Side-chain changes in a minibinder against UhpA

A histidine sits on a strand at the edge of the binding site on UhpA, a transcriptional regulatory protein from Gammaproteobacteria. Its ring offers both a flat surface and nitrogens that can form hydrogen bonds. Beside it lies a hydrophobic patch of strands and helices, bordered by acidic residues and lysines. All structures and binding effects described here are computed, not measured, and may be mistaken.

The target sequence, which may cover only one domain, is: MIKVVLIDDHIIVRSGFAQLLSLEEDMVVMGEFGSAKETRQKLPHTKADVCIIDISMPDESGLELLKSIPSGIHCIMLSVNDSEIVVKKLWSKVQKAI

The starting design is a minibinder of 94 residues: SKEKKYLLELQLRFARIGKKMGKRILEQAKKEGEEPDAEVIALALMIFAEGNGDELKEASEKFKERVKKAKTPEDAFKEHDKYEEAIKELIEEQ

The binder's first helix lays Leu10, Phe14, Ile17 and Met21 along the patch, with Leu10 against the histidine, target His74. Binder Arg13 and Lys20 form salt bridges to the acidic border. The second helix contributes Val40, Leu43 and Ile47, and the loop after it runs beside a target strand. Each mutant is compared with the template, meaning the best design up to that point.

With aspartate in place of Glu50, in that binder loop, the predicted effect is positive. Glutamate rests against target Ile55, Met77 and Ser79, whereas aspartate keeps only Met77 and forms a backbone-to-backbone hydrogen bond with it. The shorter side chain may let the loop settle against the strand. Binder Gln11 also gains a hydrogen bond to target His74. This mutant becomes the template.

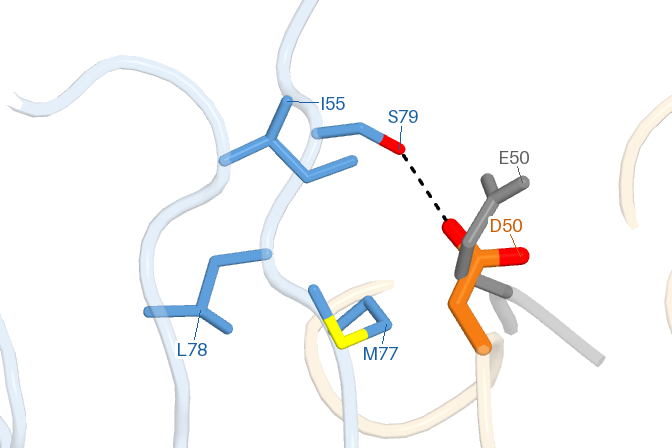
Aspartate (new side chain, orange) in place of Glu50 (old, gray), with target Ile55, Met77, Leu78 and Ser79 (blue). Throughout, dashed lines are the polar contacts of just the one model drawn; the text follows the consensus of the predictions, so the two can differ.

Arginine in place of Glu32, late in the first helix, leaves predicted binding about the same. Glutamate only grazes target Lys96. Arginine brings a like charge near that lysine, and binder Glu34 loses its salt bridge to target Lys93, so charge pairing at this edge seems to matter little. The change is not kept.

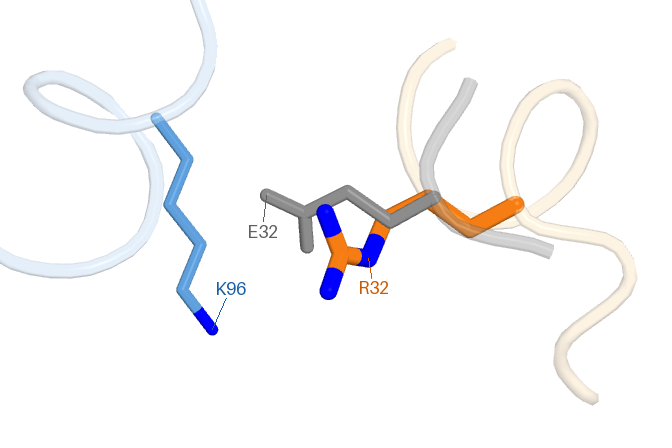
Arginine in place of Glu32, beside target Lys96.

A mutant with aspartate in place of Leu10, in the first helix, is a far poorer predicted binder. Leucine lies against target Ile2, Val50 and His74. Aspartate hydrogen-bonds to the histidine but gives up the aliphatic partners, and binder Gln11 loses its own bond to the ring. A polar contact probably cannot repay the loss of hydrophobic packing here.

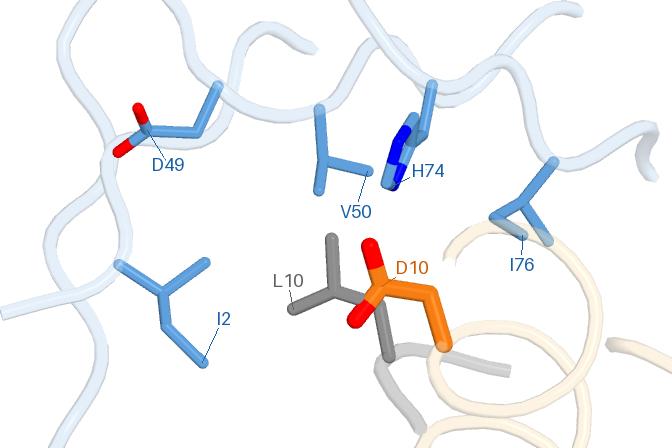
Aspartate in place of Leu10, among target Ile2, Asp49, Val50, His74 and Ile76.

Alanine in place of Leu43, in the second helix, is expected to give a weaker binder. Leucine covers Val86 and Leu90 on a target helix, which the methyl group of alanine scarcely reaches. The likely cost is that this nonpolar surface is less well buried.

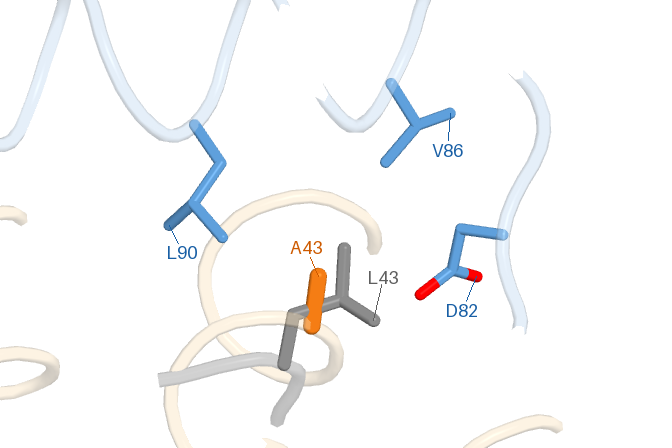
Alanine in place of Leu43, with target Asp82, Val86 and Leu90.

Glutamine in place of Arg24 and valine in place of Ala44, in the first and second helices, together have a negative predicted effect. Position 24 only skirts target Ala97 and Ile98 with either side chain. Valine makes firmer contact with target Leu90 than alanine does, but binder Leu7 loses its packing and Gln11 its hydrogen bond at target His74. These distant losses may outweigh the local gain, and neither change can be singled out.

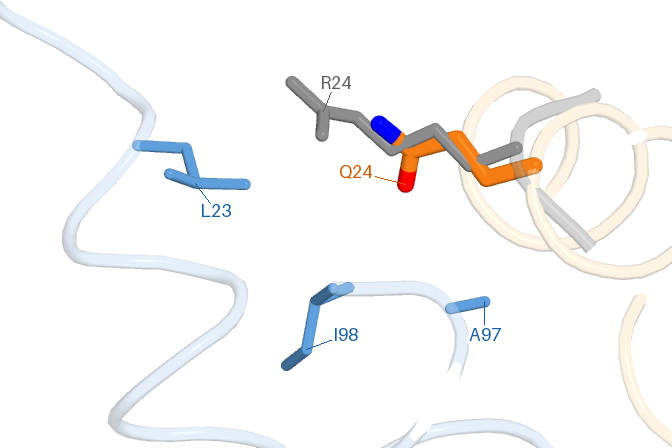
Glutamine in place of Arg24, near target Leu23, Ala97 and Ile98.

With phenylalanine in place of Val40 and alanine in place of Leu43, both in the second helix, the mutant is a poorer predicted binder. The ring keeps valine's contacts with target Lys89 and Lys93 and adds Leu90, while position 43 loses its hold on target Val86 and Leu90. Added bulk one turn away apparently does not make up for the missing leucine.

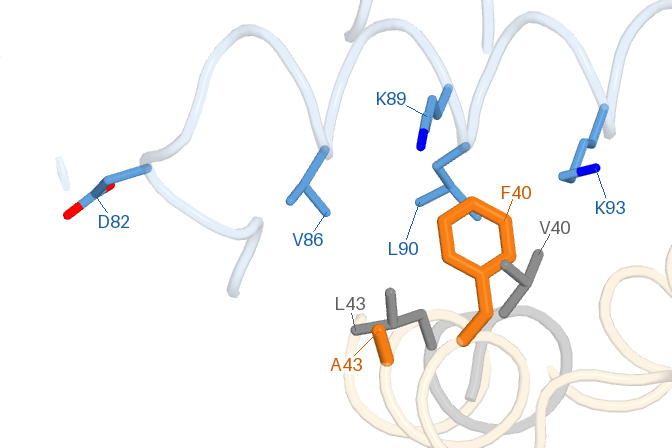
Phenylalanine in place of Val40 and alanine in place of Leu43, with target Val86, Lys89, Leu90 and Lys93.

For alanine in place of Leu10, the predicted effect is strongly negative. Alanine still meets target His74 but falls short of Ile2 and Val50. Because this uncharged residue loses the same partners as aspartate, the missing hydrophobic contact is the simplest explanation for both results.

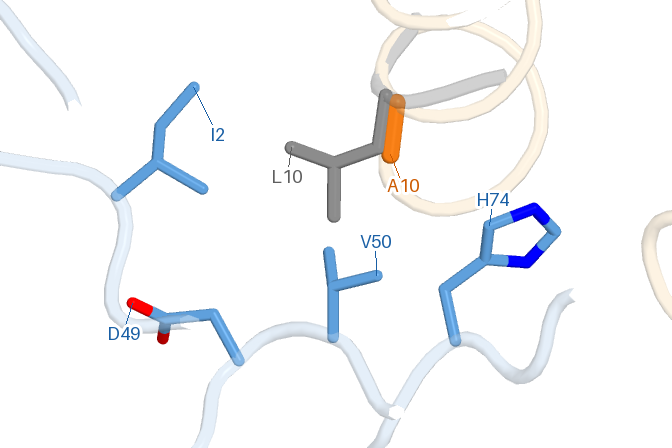
Alanine in place of Leu10, with target Ile2, Asp49, Val50 and His74.

Aspartate in place of Glu32 is predicted to be about neutral. It turns a glancing contact with target Lys96 into a salt bridge, but such pairs often yield little where water competes for both charges. This agrees with the result for arginine, and the template keeps glutamate.

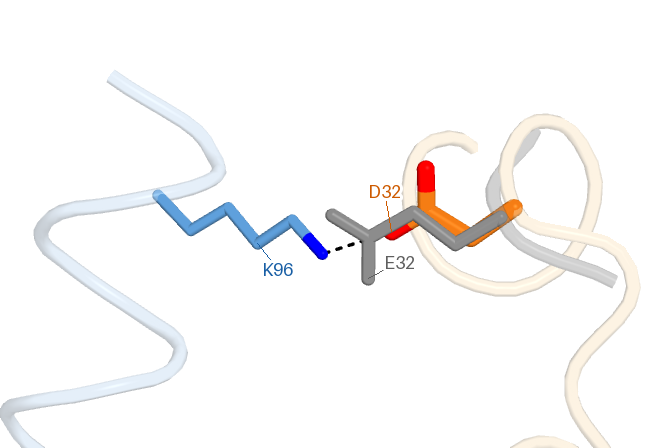
Aspartate in place of Glu32, beside target Lys96.

The mutant carrying valine in place of Ile17, midway along the first helix, is expected to be a stronger binder. Both residues contact target Leu20, Glu24 and Met27, so the local partners do not explain the gain. Binder Phe14 now reaches target Val4, which suggests that trimming the side chain lets the neighbouring ring seat more deeply. Val17 joins Asp50 in the template.

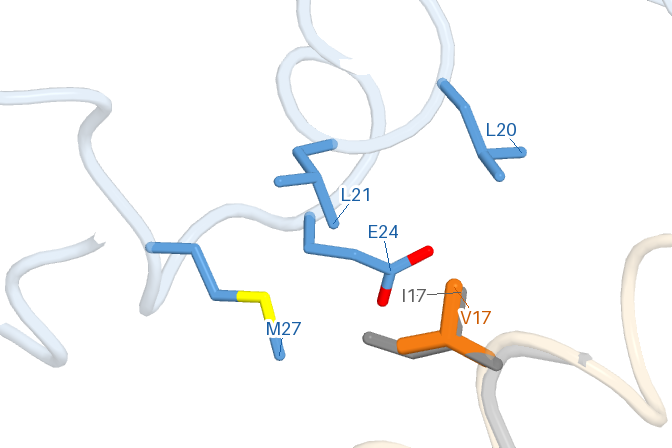
Valine in place of Ile17, with target Leu20, Leu21, Glu24 and Met27.

Isoleucine in place of Leu56, in the third helix, makes a poorer predicted binder. Either side chain only brushes target His74, and the contacts do not account for the difference.

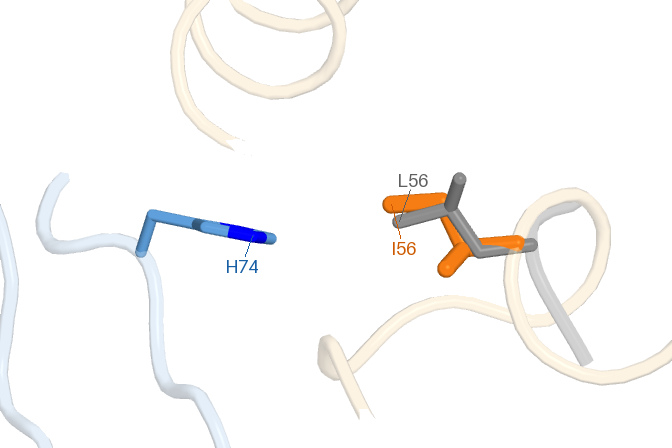
Isoleucine in place of Leu56, near target His74.

When glutamine in place of Leu43 accompanies lysine in place of Leu56, the predicted effect is negative. Binder Leu43 contacts target Val80, Val86 and Leu90 in this template, and glutamine retains only Leu90. Position 56 stays marginal, while the backbone bond from binder Asp50 to target Met77 disappears. A polar amide plausibly suits the hydrophobic surface less well, although the lysine may share responsibility.

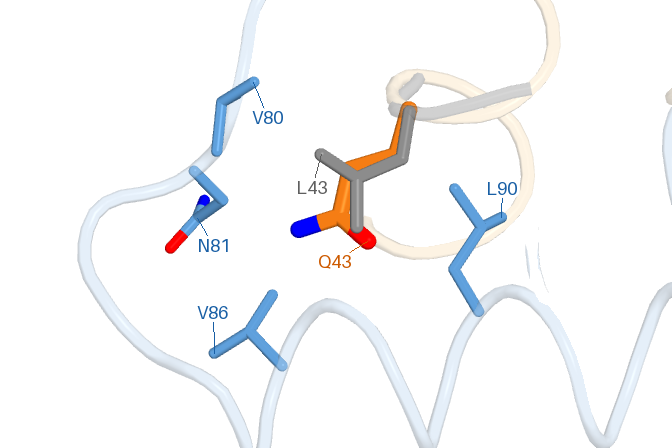
Glutamine in place of Leu43, with target Val80, Asn81, Val86 and Leu90.

Phenylalanine in place of Leu43, combined with glycine in place of Ile47, is expected to yield a weaker binder. Of leucine's target partners, the ring keeps only Val86. Glycine gives up isoleucine's contacts with target Phe17 and Leu90 and may also loosen the end of the second helix. Both positions lose packing, so either could contribute.

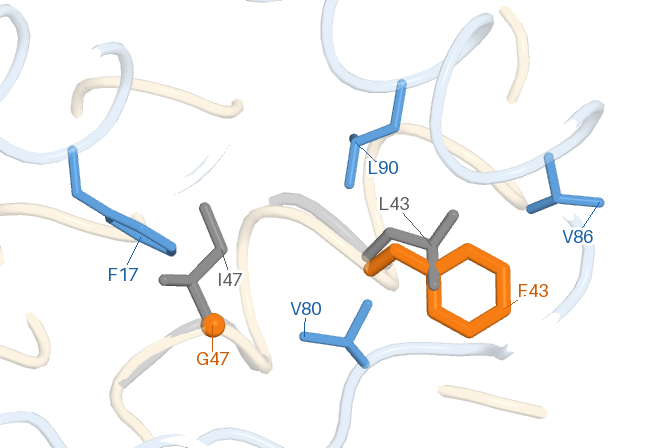
Phenylalanine in place of Leu43 and glycine in place of Ile47, with target Phe17, Val80, Val86 and Leu90.

A mutant with isoleucine in place of Val17 and phenylalanine in place of Leu43 is a poorer predicted binder. Position 17 keeps its partners, and the ring adds target Val87 to those of leucine. The return to isoleucine undoes an earlier gain and could explain the result alone; the ring's wider contact does not offset it.

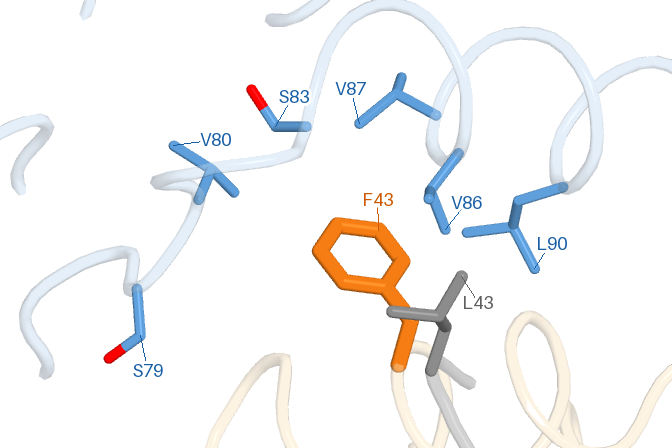
Phenylalanine in place of Leu43, with target Val80, Val86, Val87 and Leu90.

Methionine in place of Glu3 and arginine in place of Glu32, at opposite ends of the first helix, have a positive predicted effect. Methionine settles against Gly72 in a target loop that glutamate hardly reaches, while position 32 trades a faint contact with target Lys96 for one with Ser92. Binder Tyr6 gains a hydrogen bond to target Asp49, and binder Met21 and Arg24 come to rest on target Leu90. Arginine alone is neutral on an earlier template, which points tentatively to the methionine, though it is not tested separately. Both changes enter the template.

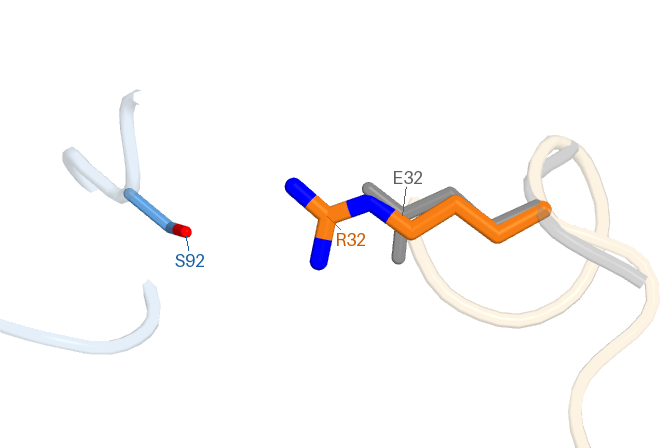
Arginine in place of Glu32, near target Ser92, with the old binder laid onto the new pose.

On this template, isoleucine in place of Leu56 makes no appreciable difference to predicted binding. Contact with target His74 is again slight for both residues and does not explain why the earlier penalty is absent. Leucine stays.

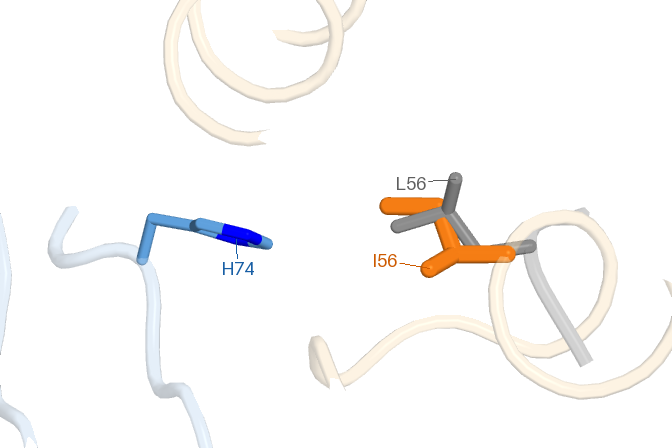
Isoleucine in place of Leu56, with target His74.

With phenylalanine in place of Leu43 and proline in place of Asp50, the mutant is expected to be a much weaker binder. Leucine now lies against target Asp82 and Ile85, whereas the ring meets Leu90 instead. Proline loses both the packing and the backbone hydrogen bond at target Met77. Its lack of an amide hydrogen and its rigid backbone make it a plausible cause, but the two changes are not separated.

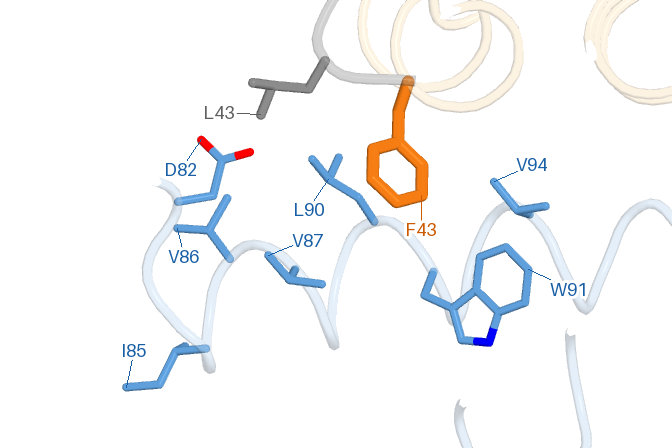
Phenylalanine in place of Leu43, with target Asp82, Ile85, Val86 and Leu90.

The predicted effect of tyrosine in place of Met3 and threonine in place of Leu7, early in the first helix, is strongly negative. Tyrosine exchanges methionine's contact with target Gly72 for packing against His74 and a hydrogen bond to the Ile73 backbone. Threonine hydrogen-bonds to the histidine that leucine rests against. The binder shifts, and its Tyr6 and Gln11 lose their bonds to target Asp49 and His74, respectively. The new polar contacts may come at the expense of a better overall fit.

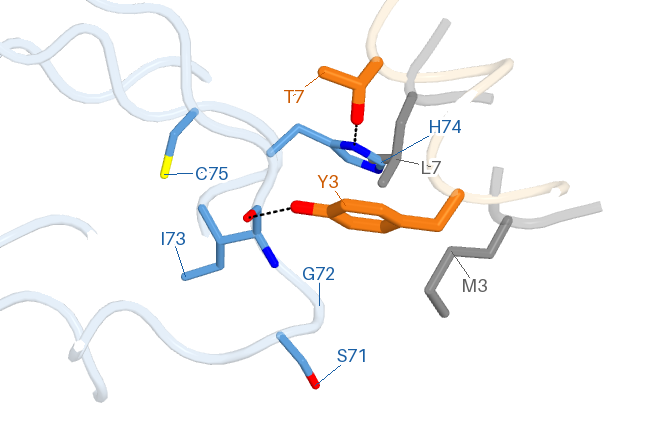
Tyrosine in place of Met3 and threonine in place of Leu7, along target Ser71 to Cys75.

Leucine in place of Phe14, in the first helix, gives a far poorer predicted binder. The ring spans target Val4, Met27, Val50, Ile52 and Ile76, whereas leucine holds only Ile76, and the binder moves on the target. The smaller side chain seems unable to fill this hollow.

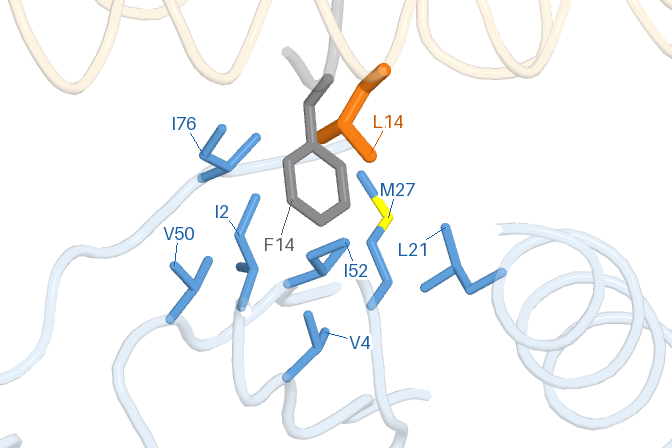
Leucine in place of Phe14, among target Val4, Met27, Val50, Ile52 and Ile76.

With isoleucine in place of Phe14, a much weaker binder is expected. Isoleucine keeps target Met27 and Ile76 but loses Val4, Val50 and Ile52. Taken with the leucine result, this suggests that hydrophobicity alone is insufficient and that the ring's reach and flat shape matter.

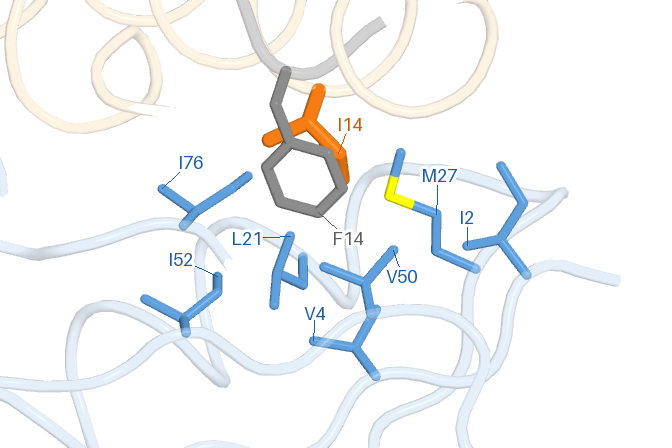
Isoleucine in place of Phe14, among target Val4, Met27, Val50, Ile52 and Ile76.

The best design overall has methionine in place of Glu3, valine in place of Ile17, arginine in place of Glu32 and aspartate in place of Glu50. It is a far better predicted binder than the starting design, and its interface is modelled with confidence.

Its sequence is: SKMKKYLLELQLRFARVGKKMGKRILEQAKKRGEEPDAEVIALALMIFADGNGDELKEASEKFKERVKKAKTPEDAFKEHDKYEEAIKELIEEQ

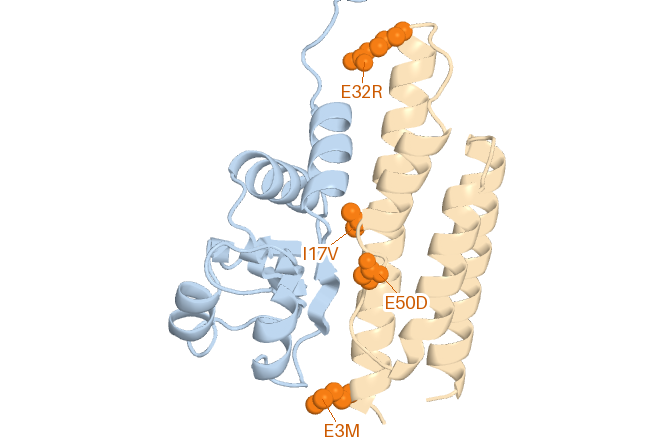
The whole final complex, with the target pale blue, the binder pale orange and the side chains that differ from the start as orange spheres.

The predictions favor a binder that covers the target's hydrophobic strands with well-fitted side chains. The clearest preferences are phenylalanine at binder position 14, reaching target Val4, Val50 and Ile52, and leucine at position 10, linking target Ile2, Val50 and His74. Valine is preferred to isoleucine at position 17. Leucine at position 43 is preferred to alanine, and no mutant that replaces it improves on its template. In the loop, aspartate at position 50 is favored, probably because it permits backbone pairing with target Met77. Methionine at position 3, leucine at 7 and isoleucine at 47 have support only from paired changes. Binder Arg13 and Lys20 pair with target Glu24, and binder Phe48 adds hydrophobic contact, but these positions are untested.

Changing the charge at position 32 or the branching at position 56 offers no predicted gain on its own. The predictions argue against shrinking the side chains at positions 10, 14 and 43, against trading hydrophobic packing for new hydrogen bonds around target His74, and, less certainly, against proline where the binder's loop pairs with the target strand.